# Minibinder design against a Bacillales post-transcriptional regulator

The target is a post-transcriptional regulator from Bacillales, or possibly one domain of it. Its site is a helical surface with both hydrophobic and polar side chains, and the binder is an 80-residue miniprotein. Every structure and outcome described here is a computational prediction rather than a measurement.

Target sequence: MNVGHEYDRFRTLVKPALESKLNEFRLLGYEKITEQELWDFLTKKKWKKVREEIHLYQIVQEILSVQVNEYMNFATVEAFKLTDFDINSEESRKELLK

Starting binder sequence: SIKEIIKKLKPKAEELEDLIEEYERKIEEVEKKKEGSEEEEEILDQLYVYLIVAEHELRKAKEMIKKLEEEEEEEEEEEQ

Computed backbone of the complex, before any changes:
Amino acid sequence: MNVGHEYDRFRTLVKPALESKLNEFRLLGYEKITEQELWDFLTKKKWKKVREEIHLYQIVQEILSVQVNEYMNFATVEAFKLTDFDINSEESRKELLK
Amino acid sequence: SIKEIIKKLKPKAEELEDLIEEYERKIEEVEKKKEGSEEEEEILDQLYVYLIVAEHELRKAKEMIKKLEEEEEEEEEEEQ
């Protein structure tokens, strides 16, 4: 079950910034990162705490500021949550079967 | 090669400079009418999003060109 994020209302408006960042990732060799995966990183990691007064241009600037290593660190941690690392493979199987 | 990459990036940077000027002109045109409608505010928001993105892309292209020109210069010095 995915819970919405307060900034989801801006997603369509800032799509040019998302596309620019995704193209930047592709030029660096990260061709399989999707818009949804980038949005998940932004909402779950970068925007854990929302500002009281946020403007469209600030959201654009924050999207454009993302470095690929920031995203890759997040994606690595998320992958560990799903597989539960080699040490706890039994636990990972239980999570998948739920 | 480094020279071939630079040859592709310089025209891209020039295109981005032209786009930025075009977005700036369109913003001035909409603001000059001074109608202040909600539709005009939405158009201005969209234009500013594209402008900010184009400025970012131009900055990144210029940084890459500079980095590649420095690498090309270093290779020439090592070949001497």
């Amino acid at each position: 079950m995915n819970v919405g994020h307060e900034y989801d209302r801006f997603r369509t408006l800032v799509k040019p910034a998302l596309e620019s960042k995704l193209n930047e990732f592709r030029l660096l060799g990260y061709e399989k990162i999707t818009e949804q995966e980038l949005w998940d990183f932004l909402t779950k990691k970068k925007w854990k705490k929302v500002r009281e007064e946020i403007h469209l241009y600030q959201i654009v600037q924050e999207i454009l500021s993302v470095q690929v290593n920031e995203y890759m660190n997040f994606a690595t941690v998320e992958a560990f949550k799903l597989t539960d690392f080699d040490i706890n493979s039994e636990e990972s199987r239980k999570e998948l079967l739920k | 090669s480094i020279k071939e990459i630079i040859k592709k990036l310089k025209p891209k940077a020039e295109e981005l400079e032209d786009l930025i000027e075009e977005y700036e002109r369109k913003i001035e045109e909409v603001e000059k009418k001074k109608e202040g409608s909600e539709e005009e505010e939405e158009i201005l928001d969209q234009l500013y999003v594209y402008l900010i993105v184009a400025e970012h892309e131009l900055r990144k292209a210029k940084e890459m060109i500079k980095k590649l020109e420095e690498e090309e210069e270093e290779e020439e010095e090592e070949e001497q």

The site comprises target residues L13, V14, P16, A17, S20, K21, E24, L56, Y57, V60 and L64. The binder meets it with helix 2, along a strip running from D45 to K60. Both chains have interface residues numbered 56, 57 and 60, so the chain matters when reading a label. Mutations are always in the binder, and each variant is compared with the parent sequence, the best design up to that point.

## The middle of helix 2

I52A/E57V ranks far worse than the parent sequence. In the parent, binder I52 packs against target Y57 and V60, while binder E57 hydrogen-bonds to target S20. Alanine offers much less hydrophobic surface and valine has no polar group for the serine. Either loss could explain why the variant has no reliable predicted pose.

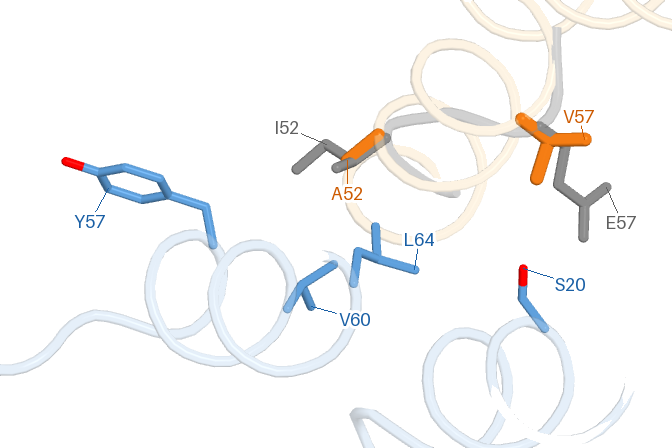
I52A/E57V overlaid on the parent's pose near target S20, Y57, V60 and L64, with old side chains gray, new ones orange and target residues blue. Each close-up shows one of several predicted models, with close polar atoms joined by dashes; the text follows the consensus of the predictions, so the two can differ.

V49A/E57I also ranks far worse, and its placement on the target is uncertain. Binder V49 normally sits among target P16, L56 and V60, bridging two stretches of the target chain. Alanine probably underfills that space, while isoleucine at binder position 57 cannot hydrogen-bond to target S20.

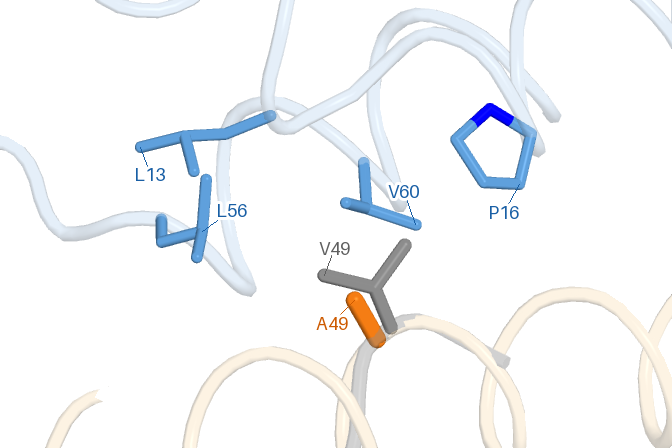
V49A overlaid on the parent's pose beside target L13, P16, L56 and V60.

With V53M/E57S, the design ranks far worse and yields no dependable complex. Binder V53 lies against target P16 and A17, small residues that allow a close approach, so a long methionine may be hard to accommodate. Serine can form hydrogen bonds but may not reach target S20 as glutamate does.

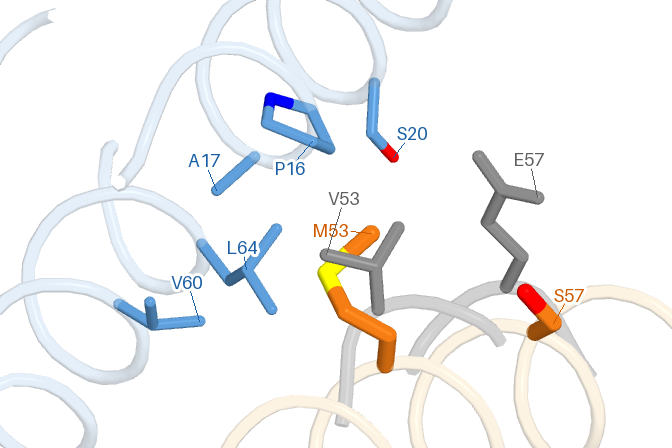
V53M/E57S with target P16, A17, S20, V60 and L64.

Y50F/E57Y ranks far worse. Binder Y50 rests on target P16, and phenylalanine removes only its hydroxyl. The more drastic mutation swaps the flexible, charged partner of target S20 for a bulky ring. That makes E57Y the likelier cause, although the pose is too uncertain to show what happens.

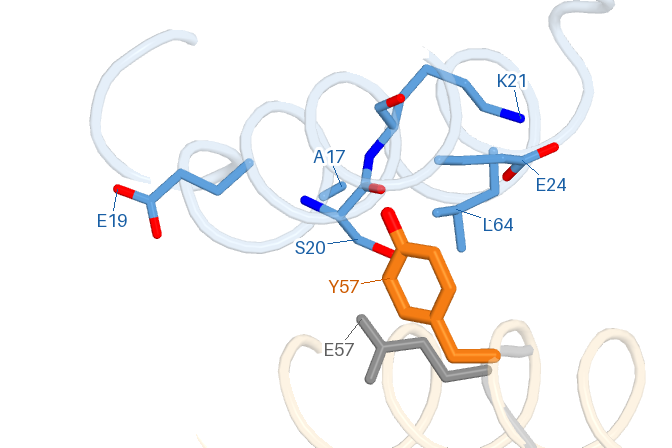
E57Y overlaid on the parent's pose near target A17, S20, K21, E24 and L64.

## The ends of the contact strip

D45M/Y50F ranks about the same as the parent sequence. Binder D45 packs against target L56, and methionine keeps that contact while extending to target L13, with no net benefit. F50 rests on target P16 just as tyrosine does. The hydroxyl therefore seems dispensable, which strengthens the suspicion of E57Y in the previous variant. Neither mutation is carried forward.

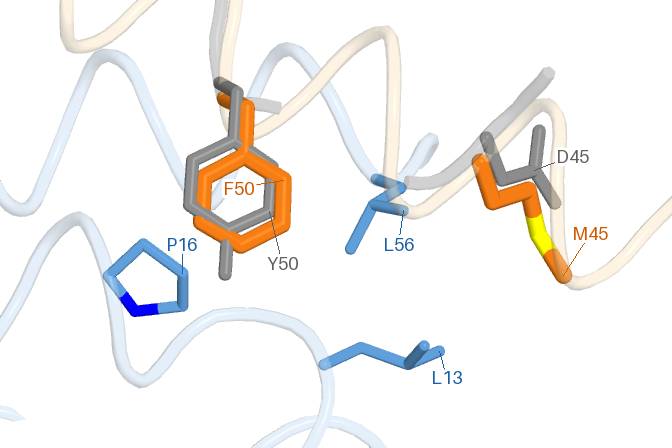
D45M/Y50F beside target L13, P16 and L56.

The V49A/K60H variant ranks far worse, with no trustworthy pose. It shrinks the valine lying among target P16, L56 and V60, and replaces the lysine that forms a salt bridge with target E24. Histidine is shorter and mostly uncharged, so it is a poor substitute in an ion pair. The two effects cannot be separated.

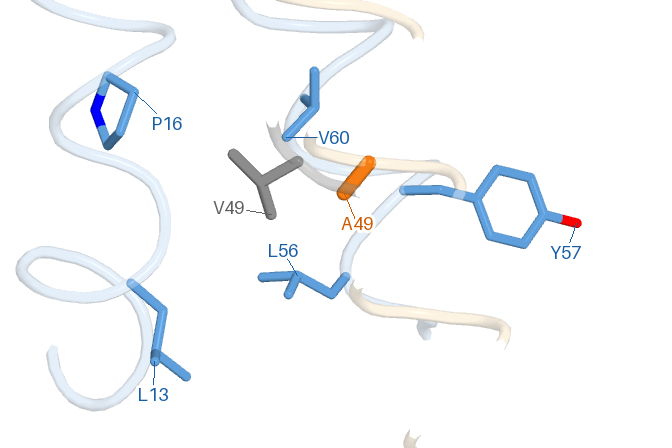
V49A with target L13, P16, L56, Y57 and V60.

V49E/K60Q likewise ranks far worse and has no settled position on the target. Glutamate would bring a charge into the hydrophobic surroundings of binder V49, where shedding its water is probably costly. Glutamine at binder position 60 remains polar but gives up the charge that pairs with target E24.

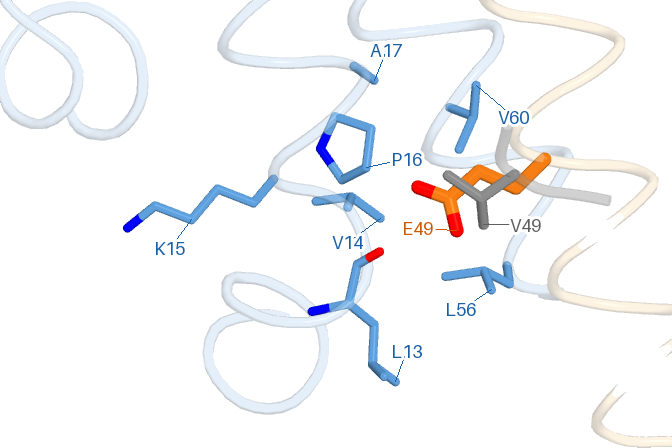
V49E among target L13, V14, P16, A17, L56 and V60.

I5R/H56Y ranks far better and becomes the parent sequence. Binder H56 packs against target L64; tyrosine preserves this packing and adds hydrogen bonds to target K21 and E24. Its ring suits the leucine, while its hydroxyl can both donate and accept hydrogen bonds at a reach histidine lacks. Position 5, on binder helix 1, has no persistent target contact as either residue. The contacts point to H56Y as the source of the gain, but a contribution from I5R is not excluded.

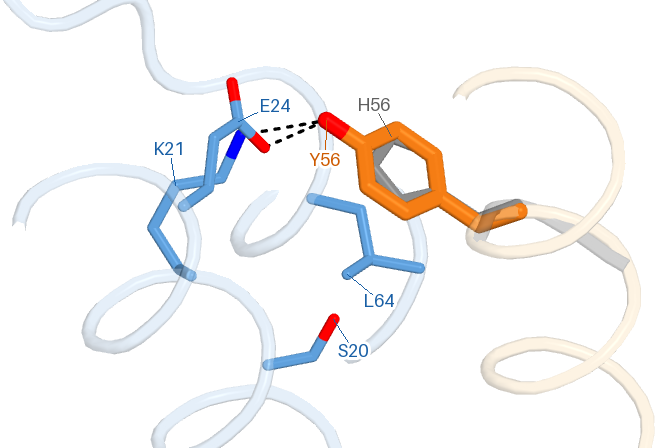
H56Y with target S20, K21, E24 and L64.

E42L/E79D leaves the ranking essentially unchanged, and the parent sequence stays. Both positions are on binder helix 2 but outside the contact strip, and neither engages the target consistently before or after mutation. The new leucine finds no lasting hydrophobic partner on the target.

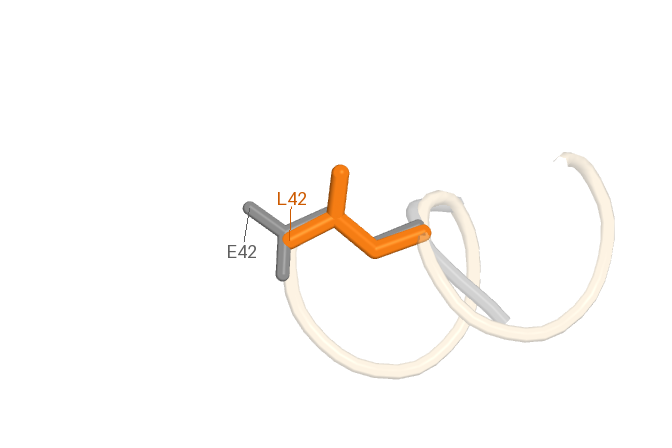
E42L, with no target residue near enough to be drawn.

## The face opposite target P16 and S20

V49L/Y50H ranks far worse than the new parent, which carries R5 and Y56. The complex is still modelled: binder L49 keeps target P16 and V60 but trades target L56 for V14, and H50 stays on target P16. The larger leucine may sit differently in a space that suits valine, though histidine could share the blame. Binder Y56 gains a hydrogen bond to the backbone of target L64, which does not rescue the variant.

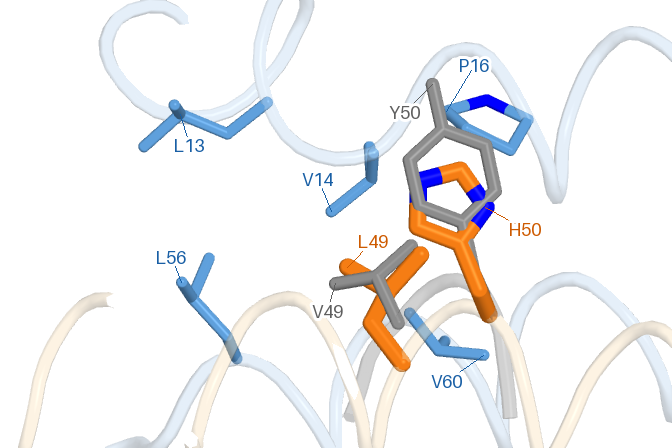
V49L/Y50H beside target L13, V14, P16, L56 and V60.

For V49L/E57V, the result is a far worse ranking and no credible pose. The same enlargement opposite target P16, L56 and V60 now comes with the removal of the hydrogen-bond partner of target S20. Y56 is still present, so it evidently cannot make up for this pair of changes.

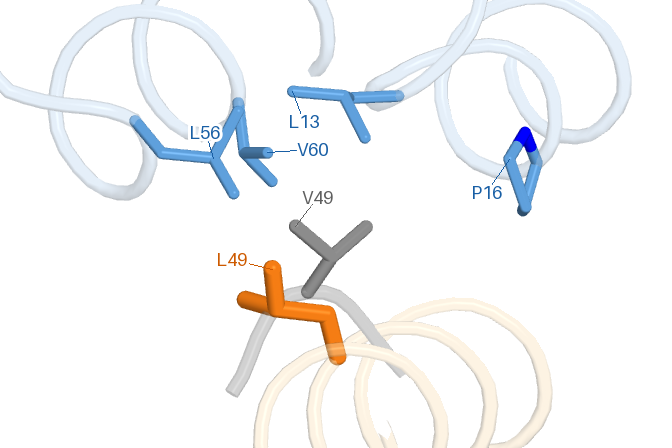
V49L with target L13, P16, L56 and V60.

Q46E/V53L ranks far worse, leaving the binding mode unresolved. Binder Q46 only grazes target L13 and P16, and glutamate adds a charge beside these nonpolar residues. Leucine enlarges the side chain that presses on target P16 and A17. Crowding there is plausible, as with methionine, but the added charge may also matter.

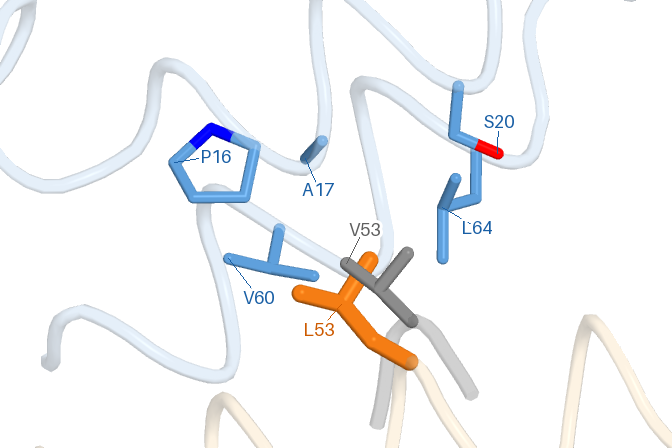
V53L near target P16, A17, S20, V60 and L64.

V49Y/E57N ranks far worse as well, and no convincing complex emerges. Tyrosine is probably too large for the space valine occupies among target P16, L56 and V60. Asparagine is polar, but it is shorter than glutamate and uncharged, so it may serve target S20 poorly.

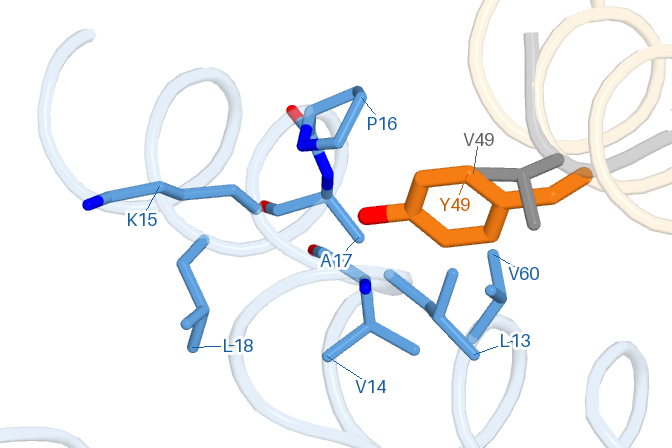
V49Y overlaid on the parent's pose near target L13, V14, P16, A17 and V60.

Y50F/E57Q ranks worse, a smaller drop than for the earlier mutations at position 57. Binder Q57 keeps the hydrogen bond to target S20 and also packs against it, F50 stays on target P16, and Y56 again bonds to the backbone of target L64. These contacts do not explain the decline. Since Y50F appears harmless alongside D45M, one inference is that glutamate's length helps preserve the pose and its charge adds something further.

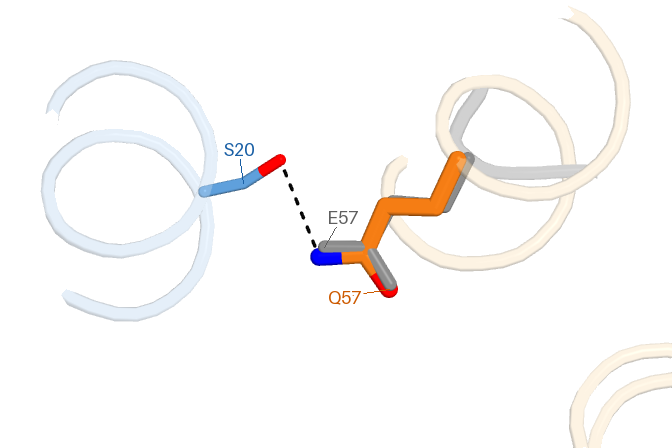
E57Q next to target S20.

The pair V53L/Y56H ranks far worse and cannot be placed with confidence. Restoring histidine removes the hydroxyl that reaches target K21 and E24, while leucine again adds bulk opposite target P16 and A17. The starting design has a defined pose with H56, so V53L probably contributes to its loss here.

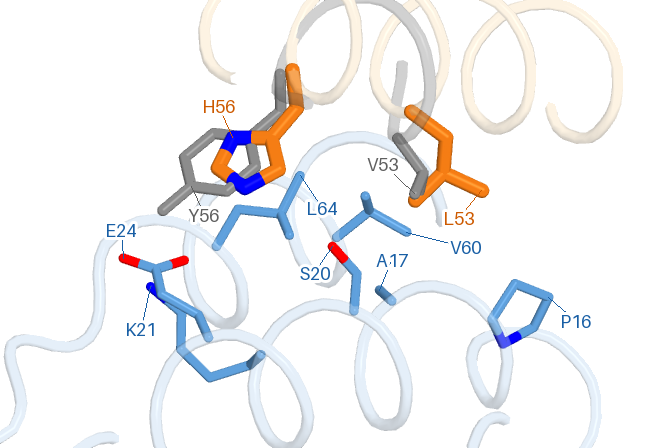
V53L/Y56H with target P16, A17, S20, K21, E24 and L64.

## Helix 1 and the flanks of the hydrophobic patch

K12R/Y50R ranks better, and both mutations join R5 and Y56 in the parent sequence. Position 12, on binder helix 1, has no stable target contact with either side chain. Binder R50 packs on target P16 as tyrosine does, presumably through the nonpolar part of its side chain, and binder D45 now touches target L13. That contact gives no advantage in D45M/Y50F, so the reason for the improvement is unclear, and neither arginine can be credited alone.

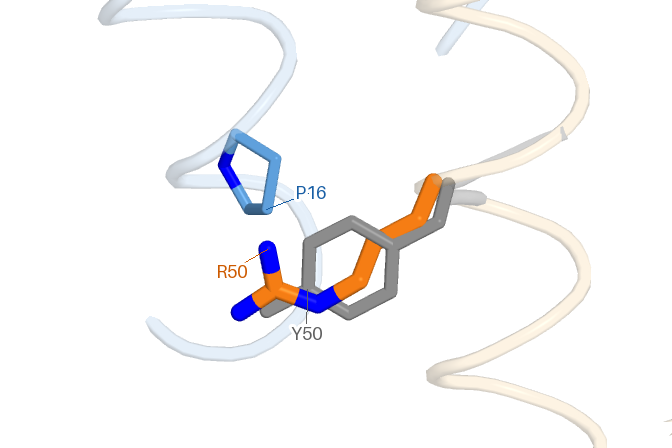
Y50R beside target P16.

K26Q/K32A ranks about level with the parent sequence and is not retained. Both lysines lie on binder helix 1, and neither they nor their replacements make lasting contact with the target. Removing these two positive charges appears to matter little to the predicted interaction.

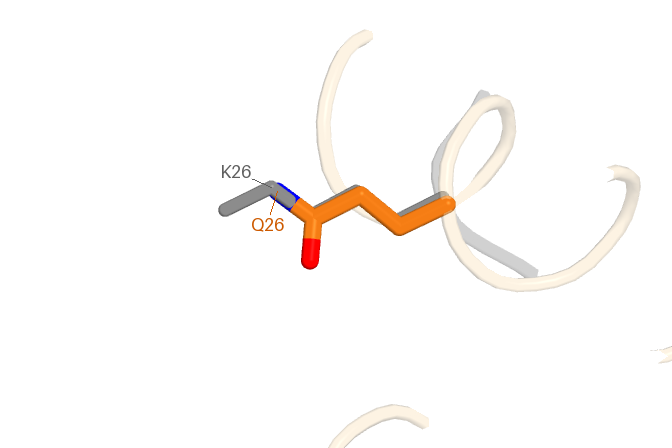
K26Q, which has no target residue close enough to show.

V53A/Y56V ranks far worse, with no well-defined pose. In this parent, binder Y56 packs on target L64 and hydrogen-bonds to its backbone as well as to target K21 and E24. Valine has neither the reach nor the hydroxyl for that role. Alanine at binder position 53 also offers less surface to target P16 and A17, so both mutations may contribute.

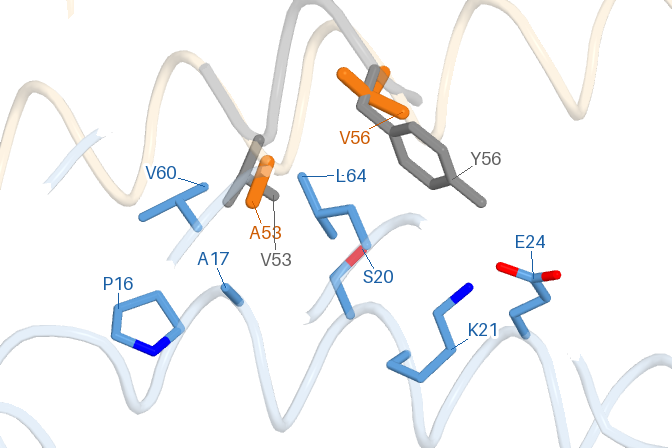
V53A/Y56V with target P16, A17, S20, K21, E24 and L64.

## The complete interface

The best design overall is I5R/K12R/Y50R/H56Y. It ranks far better than the starting sequence, and its interface is predicted with confidence.

Final binder sequence: SIKERIKKLKPRAEELEDLIEEYERKIEEVEKKKEGSEEEEEILDQLYVRLIVAEYELRKAKEMIKKLEEEEEEEEEEEQ

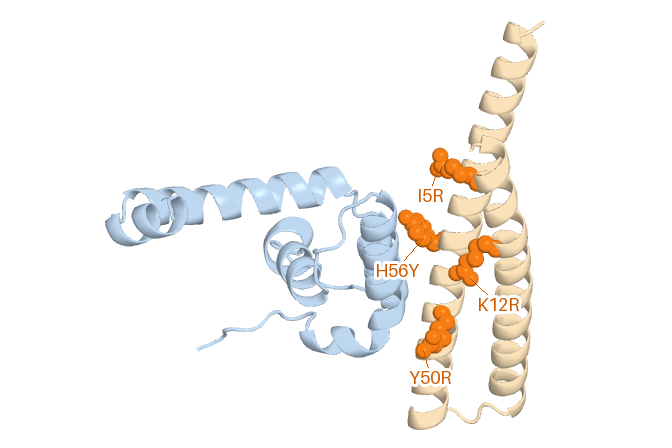
The final complex, with the target pale blue, the binder pale orange and side chains that differ from the start shown as orange spheres.

## What the target wants from a binder

The predictions favor a helix with closely fitted hydrophobic residues: binder V49 against target P16, L56 and V60, I52 against target Y57 and V60, and V53 against target P16 and A17. Every variant that changes one of these ranks far worse, though always with a second mutation present. Larger and smaller side chains both look risky at positions 49 and 53, as does a charge at 49 or alanine at 52.

Beside this patch, the models favor tyrosine at binder position 56, which combines packing on target L64 with hydrogen bonds to its backbone and to target K21 and E24. Binder position 57 does best as glutamate facing target S20. Glutamine preserves the pose in a variant that ranks worse, while shorter, hydrophobic or aromatic replacements all accompany its loss. The starting salt bridge from binder K60 to target E24 is not among the final contacts, so its importance is uncertain.

The edge appears more permissive. Binder position 45 packs on target L13 and L56 as aspartate or methionine, and several side chains at position 50 rest on target P16, with arginine present in the best design. Additional contacts alone do not ensure a better ranking; the predictions favor keeping the compact hydrophobic fit together with the polar residues that reach target S20, K21 and E24.